The surface this binder covers is a patch of strands and loops, bordered by a helix, where aromatic side chains and methionines mingle with charged groups and exposed backbone. It belongs to a TfoX/Sxy family protein from an Anaerolineales bacterium, possibly a single domain of it.

The target: MALDEMYRNEVMGQLELVLPDVHDRKMFGGLGIYSETWFFALITSGNVLHFKVDDSSRAEYEARGMPRFEHMSYYRVPDEVLGDLEQLRGWAETAVSVAKRSRKKGK

The starting design, a 90-residue minibinder that meets it with two helices: MAAERRRAGGGASRRSIEEVLARVERILREAARELEEMRRRRRRLRRIAERRGLDDLAERIERIERNEEDFFGEYVANQLLRAIEALANQ

This is the structural model for those sequences.
Amino acid sequence: MALDEMYRNEVMGQLELVLPDVHDRKMFGGLGIYSETWFFALITSGNVLHFKVDDSSRAEYEARGMPRFEHMSYYRVPDEVLGDLEQLRGWAETAVSVAKRSRKKGK
Amino acid sequence: MAAERRRAGGGASRRSIEEVLARVERILREAARELEEMRRRRRRLRRIAERRGLDDLAERIERIERNEEDFFGEYVANQLLRAIEALANQ
């Protein structure tokens, strides 16, 4: 399955409204997504947006039955979040914060 | 009872192991190529920024590269775990 450009454009358009300096790069059949220098999200080849998650945010995803992407530290973003910019801002800002923390632990 | 099942897949298990190892090698080679191409492009841009005195841009490029490499490392580990799980489920 290939990345859907309409889906990509819709997601990126929404993220640009809630985060600074949002940009993307095609990789591994999907899309990696950054805010400023922080890699915090991805779209899989199945056209599903995922945010970076750690122990601080995992419960919110699991409570909604959102699956983890394989063994990655990324979980599917709920459709209700994508449909509401204020929710999206909160969840996306949290994912960026997780990415920042993960960089420090990896060093 | 199931006492005789333990040997039924012996030969198939060895072929499965060799197939998984070949997949692992392919995963590692493809990841290395993609990372090197990404690094080459970013090194070129970083050098241009540095030569033009655009220090903030050069630093931003460096941070993006480091964060991207962290993701690729996680992705490669993920692919290896999936390959190992496929073997364990034989």

Every structure and binding outcome here is computed, and none is measured. Mutations are always in the binder, and each design is built on and compared with the best so far, the incumbent.

Does changing glutamate 68 to aspartate and phenylalanine 72 to tyrosine weaken or strengthen binding? It weakens it greatly, in the prediction. On the second helix, Glu68 made a salt bridge to the target's Arg25 and a hydrogen bond to its Tyr34, while Phe72 lay against its Phe28. The variant cannot be placed reliably, so we can only guess that aspartate falls short or the added hydroxyl fits poorly.

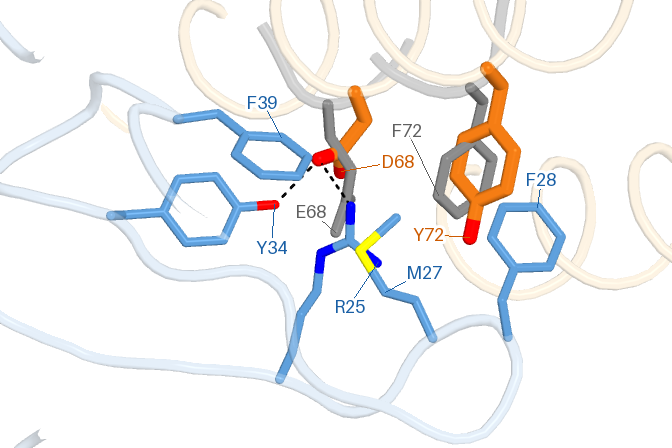
Glutamate 68 to aspartate and phenylalanine 72 to tyrosine near the target's Arg25, Phe28 and Tyr34, with old side chains gray, new ones orange and target residues blue. Each close-up shows one of several predicted models, with close polar atoms joined by dashes; only those that persist from model to model count as bonds in the text.

What is the verdict on methionine 38 to isoleucine with asparagine 67 to glutamine? Beneficial, as modelled. On the first helix, Ile38 rests against the target's Arg25, which methionine only grazed. Gln67, a carbon longer than asparagine, keeps the hydrogen bond to the target's Thr37 backbone and reaches that of Phe39 too. Either could explain the gain, and both are carried forward in the new incumbent.

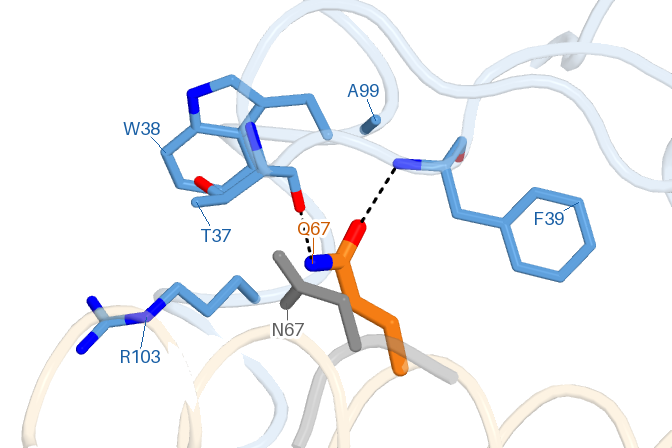
Asparagine 67 to glutamine, with the target's Thr37, Trp38 and Phe39.

After glutamate 34 to glycine and glutamate 74 to glutamine, how well does the binder bind? Probably far less well, the model says. Glu34 touched the target's Phe28 and hydrogen-bonded to its backbone; glycine does neither and tends to loosen helices. Gln74 still meets the target's Met72 but loses glutamate's hydrogen bonds to Ser73. Both losses are plausible causes.

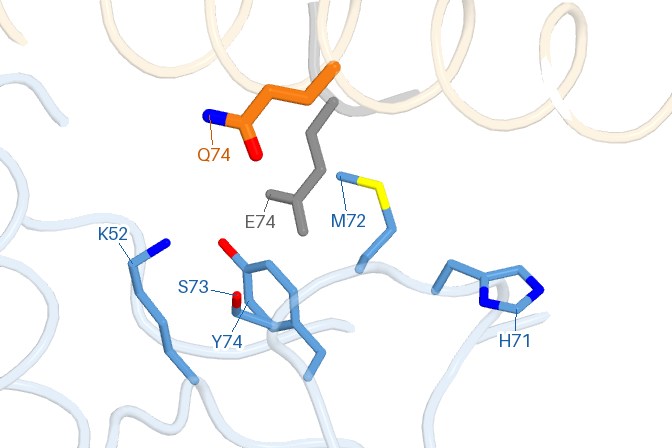
Glutamate 74 to glutamine, with the target's Met72 and Ser73.

Do leucine 35 to methionine and glutamate 85 to aspartate weaken or strengthen binding? They strengthen predicted binding. Flexible Met35 settles against the target's Phe28, which leucine hardly reached. Near the end of the second helix, Asp85 keeps the hydrogen bond to the target's His71 but gives up packing against it. Better cover for Phe28 is an appealing explanation, though neither mutation is tested alone. This design becomes the incumbent.

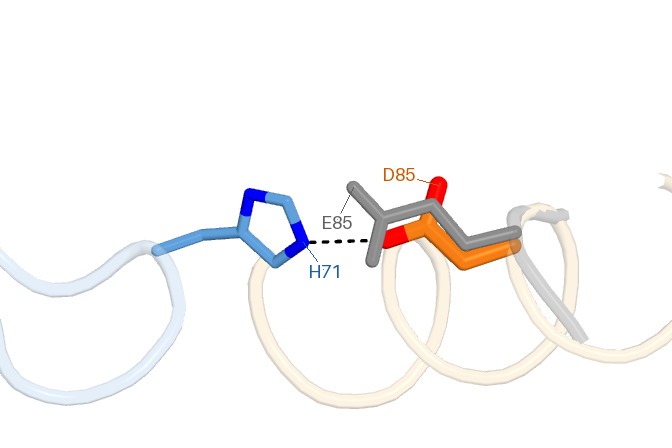
Glutamate 85 to aspartate, with the target's His71.

And the verdict on isoleucine 38 to methionine with arginine 42 to asparagine? Strongly detrimental in the model. Asn42 replaces a like-charge encounter with the target's Arg25 by a hydrogen bond, which sounds helpful. But Met38 only skims the target's Arg25 and Met27, where isoleucine sat firmly, and the binder's Met35 leaves Phe28.

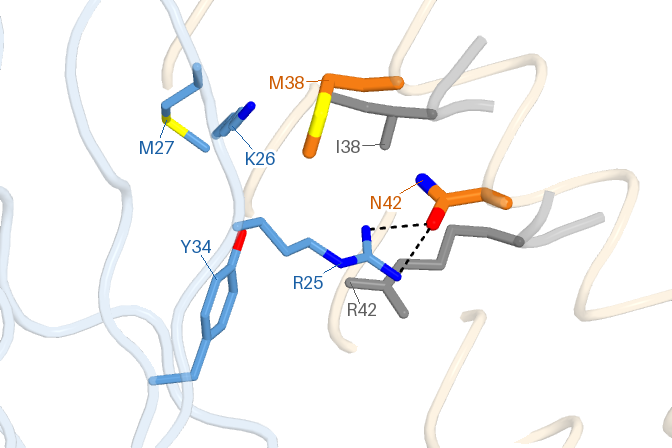
Isoleucine 38 to methionine and arginine 42 to asparagine, with the target's Arg25, Lys26 and Met27.

How well does it bind after alanine 3 to isoleucine and arginine 42 to asparagine? About as well as before, by prediction, so the incumbent stays. Position 3, in a loop, makes no lasting target contact either way, and Asn42 again hydrogen-bonds to the target's Arg25. Since asparagine is tolerated here, the previous loss probably came from methionine at 38.

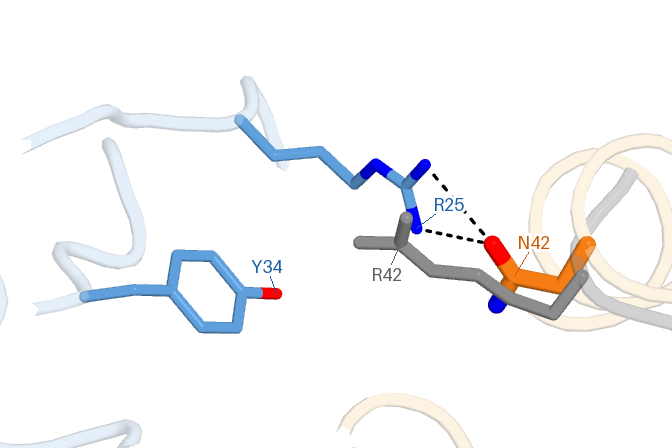
Arginine 42 to asparagine, with the target's Arg25 and Tyr34.

Do glutamine 67 to arginine and glutamate 74 to tyrosine weaken or strengthen binding? They are expected to weaken it sharply. The original residues hydrogen-bonded to the target's backbone, Gln67 at Thr37 and Phe39, Glu74 at Ser73. No dependable complex emerges, but bulkier replacements may be unable to make such closely fitted bonds.

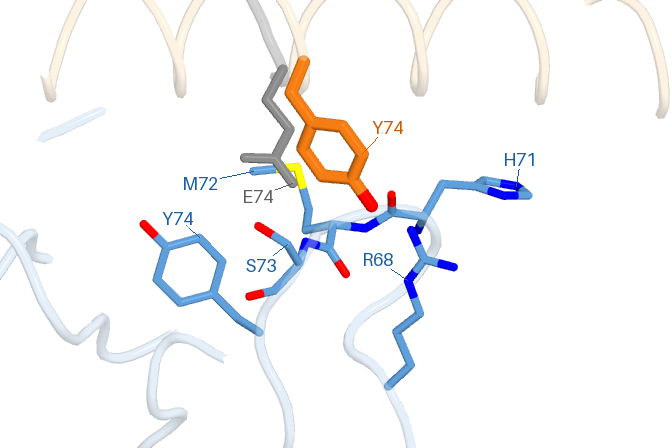
Glutamate 74 to tyrosine, overlaid on the incumbent's pose, with the target's Met72, Ser73 and Tyr74.

What verdict do alanine 31 to leucine and arginine 66 to serine receive? A heavily detrimental prediction. Leu31 touches the target's Phe28 as alanine did, but the binder's Met35 and Ile38 lose their contacts with Phe28 and Met27, suggesting a displaced first helix. Ser66 removes a like charge beside the target's Arg103, along with most of the packing there.

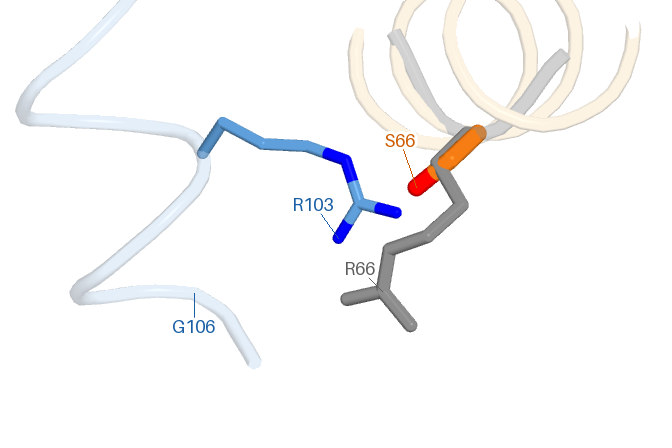
Arginine 66 to serine, with the target's Arg103 and Gly106.

After arginine 63 to glutamate and glutamate 68 to tyrosine, how good is binding? Probably much poorer, as computed. Glu63 gains a salt bridge to the target's Arg103 but loses arginine's hydrogen bond to Thr37. Tyr68 lies against the target's Arg25 and Met27, abandoning the bond to Tyr34. Meanwhile the first helix loses several contacts with Phe28, perhaps pushed aside by the new ring.

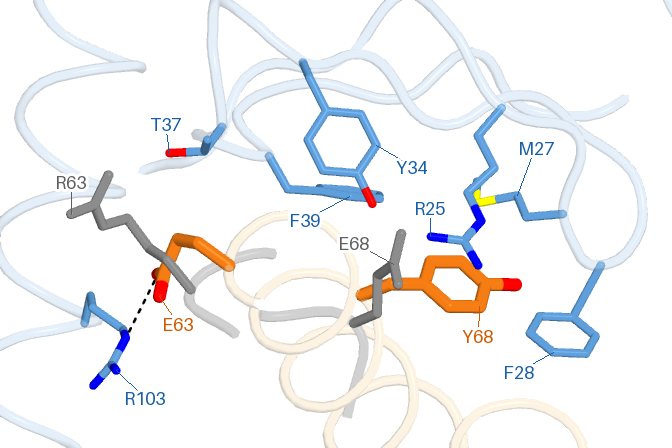
Glutamate 68 to tyrosine and arginine 63 to glutamate, with the target's Arg25, Met27, Tyr34, Thr37 and Arg103.

Does arginine 63 to glutamate, paired with asparagine 78 to serine, weaken or strengthen binding? It weakens predicted binding, though less severely. Glu63 again trades the target's Thr37 hydrogen bond for the Arg103 salt bridge. Shorter Ser78 bonds to the backbone of the target's Glu70 but loses asparagine's hold on His71. A new salt bridge evidently guarantees nothing.

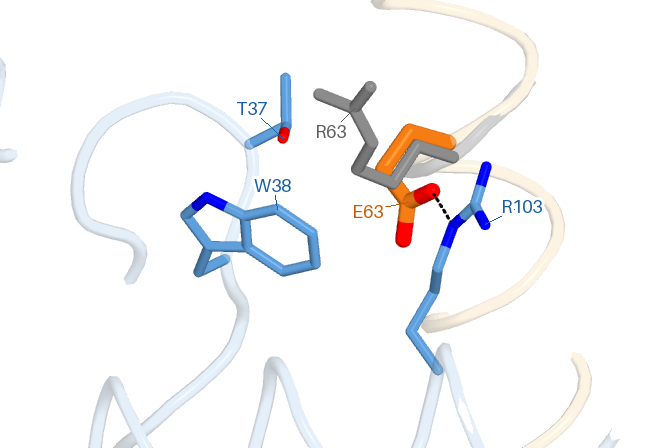
Arginine 63 to glutamate, with the target's Thr37, Trp38 and Arg103.

The verdict on arginine 60 to leucine with glutamine 67 to isoleucine? Very detrimental, the model predicts. Arg60 leaned on the target's Thr37, and Gln67 bonded to the backbone there and at Phe39. The variant's placement is uncertain, but isoleucine's side chain cannot form hydrogen bonds, a likely cost.

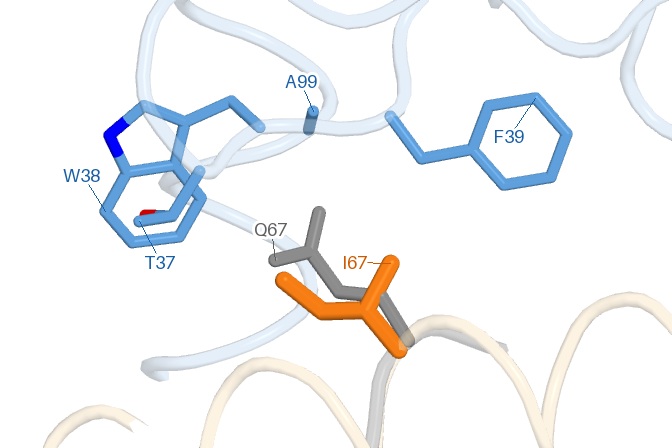
Glutamine 67 to isoleucine, with the target's Thr37, Trp38 and Phe39.

How does binding fare after arginine 42 to tyrosine and glutamate 74 to glutamine? Probably far worse, in the prediction. Tyr42 hydrogen-bonds to the target's Arg25, but the binder's Ala31 and Glu34 come away from Phe28. Gln74 once more loses the target's Ser73. That repetition suggests a carboxylate is the better acceptor for this loop.

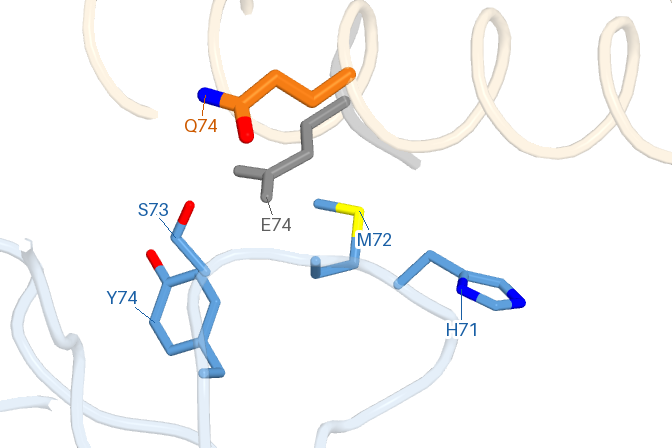
Glutamate 74 to glutamine, with the target's His71, Met72 and Ser73.

Do isoleucine 38 to tryptophan and phenylalanine 72 to isoleucine weaken or strengthen binding? They weaken modelled binding considerably. Trp38 still meets the target's Arg25 and Met27, and Ile72 still meets its Phe28, although the binder's Met35 slips off that ring. The contacts explain little here; shape may matter more than simply touching.

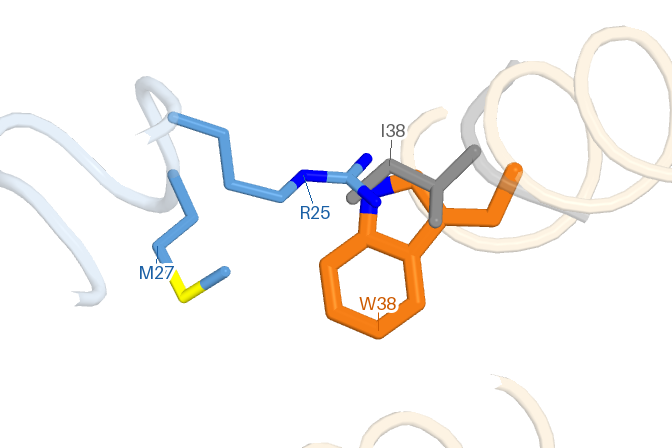
Isoleucine 38 to tryptophan, with the target's Arg25 and Met27.

What is the verdict on alanine 31 to leucine with glutamate 68 to phenylalanine? Severely detrimental, as computed. Ala31 sat against the target's Phe28, and Glu68 bonded to its Tyr34. With no trustworthy arrangement to inspect, we can only suspect added bulk and phenylalanine's inability to accept that bond.

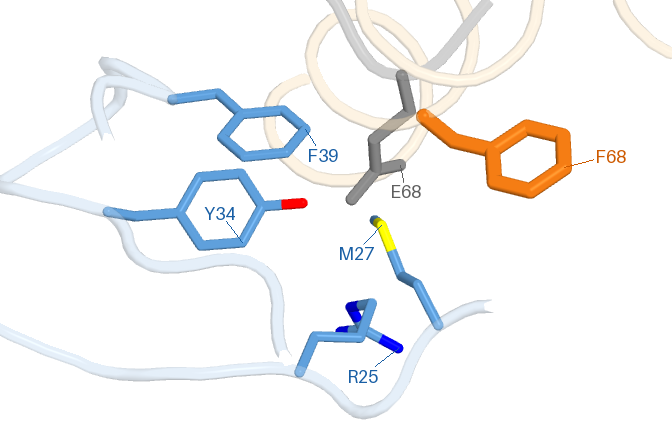
Glutamate 68 to phenylalanine, with the target's Arg25, Met27 and Tyr34.

After phenylalanine 72 to tryptophan and asparagine 78 to phenylalanine, how well does it bind? Far less well, by prediction. Phe72 adjoined the target's Phe28, while Asn78 hydrogen-bonded to its Glu70 and His71 backbone. The model cannot settle on a complex. Both replacements are larger, and phenylalanine removes a polar link.

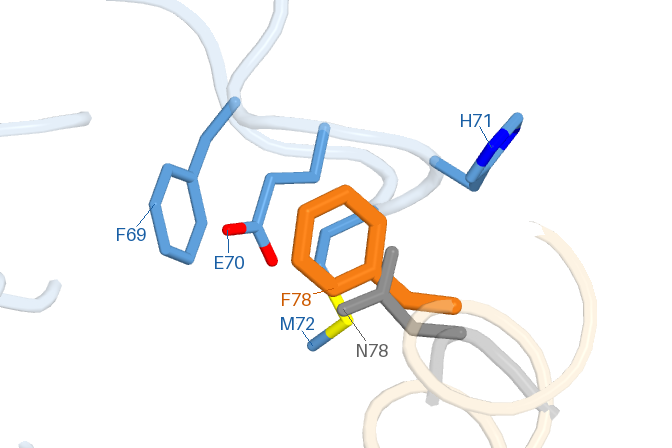
Asparagine 78 to phenylalanine, overlaid on the incumbent's pose, with the target's Glu70, His71 and Met72.

Do alanine 31 to leucine and isoleucine 38 to methionine weaken or strengthen binding? They weaken it greatly, the model says. Leu31, Met35 and even Phe71 lose the target's Phe28, and Met38 merely brushes its Arg25. Every design with Leu31 has fared badly, so that position may need to stay small, though leucine never appears alone.

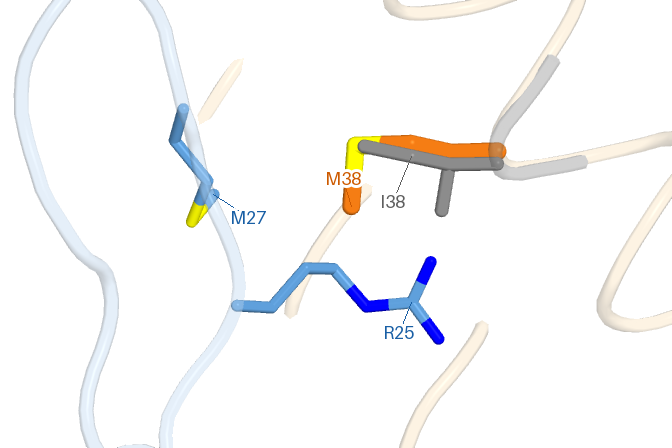
Isoleucine 38 to methionine, with the target's Arg25 and Met27.

The verdict on glutamate 68 to isoleucine with leucine 81 to isoleucine? Strongly detrimental to predicted binding. Ile81 retains leucine's contact with the target's His71. Ile68 touches the target's Met27 and Tyr34 but offers no hydrogen bond, and the binder's Ile38 loses Arg25 and Met27. Shorter, aromatic and aliphatic replacements at 68 have all accompanied large losses, suggesting that both glutamate's reach and its polarity count.

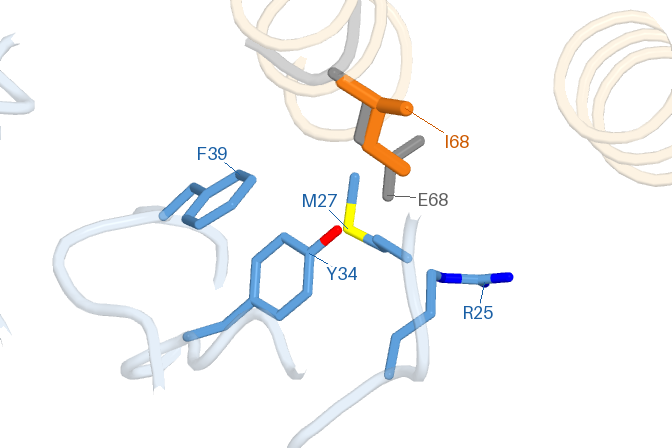
Glutamate 68 to isoleucine, with the target's Arg25, Met27 and Tyr34.

How well does it bind after arginine 63 to tyrosine and phenylalanine 71 to leucine? Probably much less well, as modelled. Tyr63 leaves the target's Thr37 and Trp38 for Arg103. Phe71 nestled among the target's Met27, Phe28, Phe39, Leu42, Met72 and Tyr74; leucine misses Leu42 and Met72, and so seems to underfill that hydrophobic pocket.

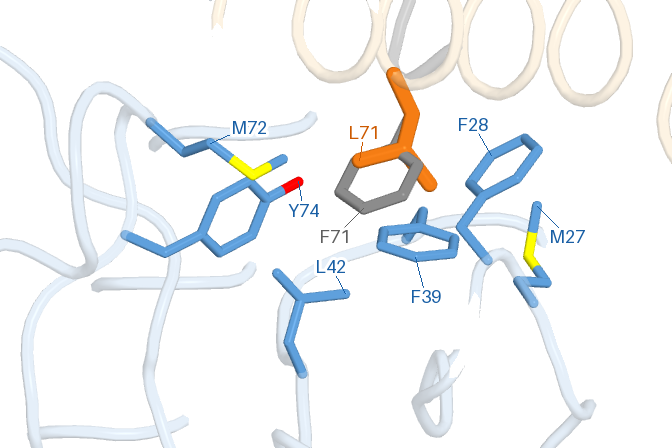
Phenylalanine 71 to leucine, with the target's Met27, Phe28, Phe39, Leu42, Met72 and Tyr74.

The best design overall therefore carries Met35, Ile38, Gln67 and Asp85. It has a confidently modelled interface and is predicted to bind far better than the start.

Its sequence: MAAERRRAGGGASRRSIEEVLARVERILREAAREMEEIRRRRRRLRRIAERRGLDDLAERIERIERQEEDFFGEYVANQLLRAIDALANQ

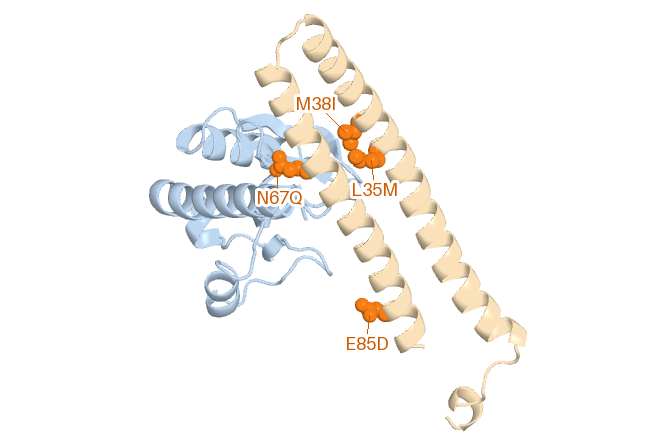
The whole final complex, with the target pale blue, the binder pale orange and side chains that differ from the start as orange spheres.

So what does this target want? Bearing in mind that mutations came in pairs, the predictions favor phenylalanine at binder position 71 to fill the hydrophobic pocket, with Ala31, Glu34, Met35, Phe72 and Tyr75 surrounding the target's Phe28, and compact, branched Ile38 against its Arg25 and Met27.

Around that core they favor polar side chains of the right length: binder Arg63 for the target's Thr37, Gln67 for the Thr37 and Phe39 backbone, Glu68 for Tyr34, Glu74 for Ser73, Asn78 for Glu70 and His71, and Asp85 for His71. They disfavor extra bulk at 31, methionine or tryptophan at 38, and exchanging those hydrogen bonds for hydrophobic contact or a tempting salt bridge.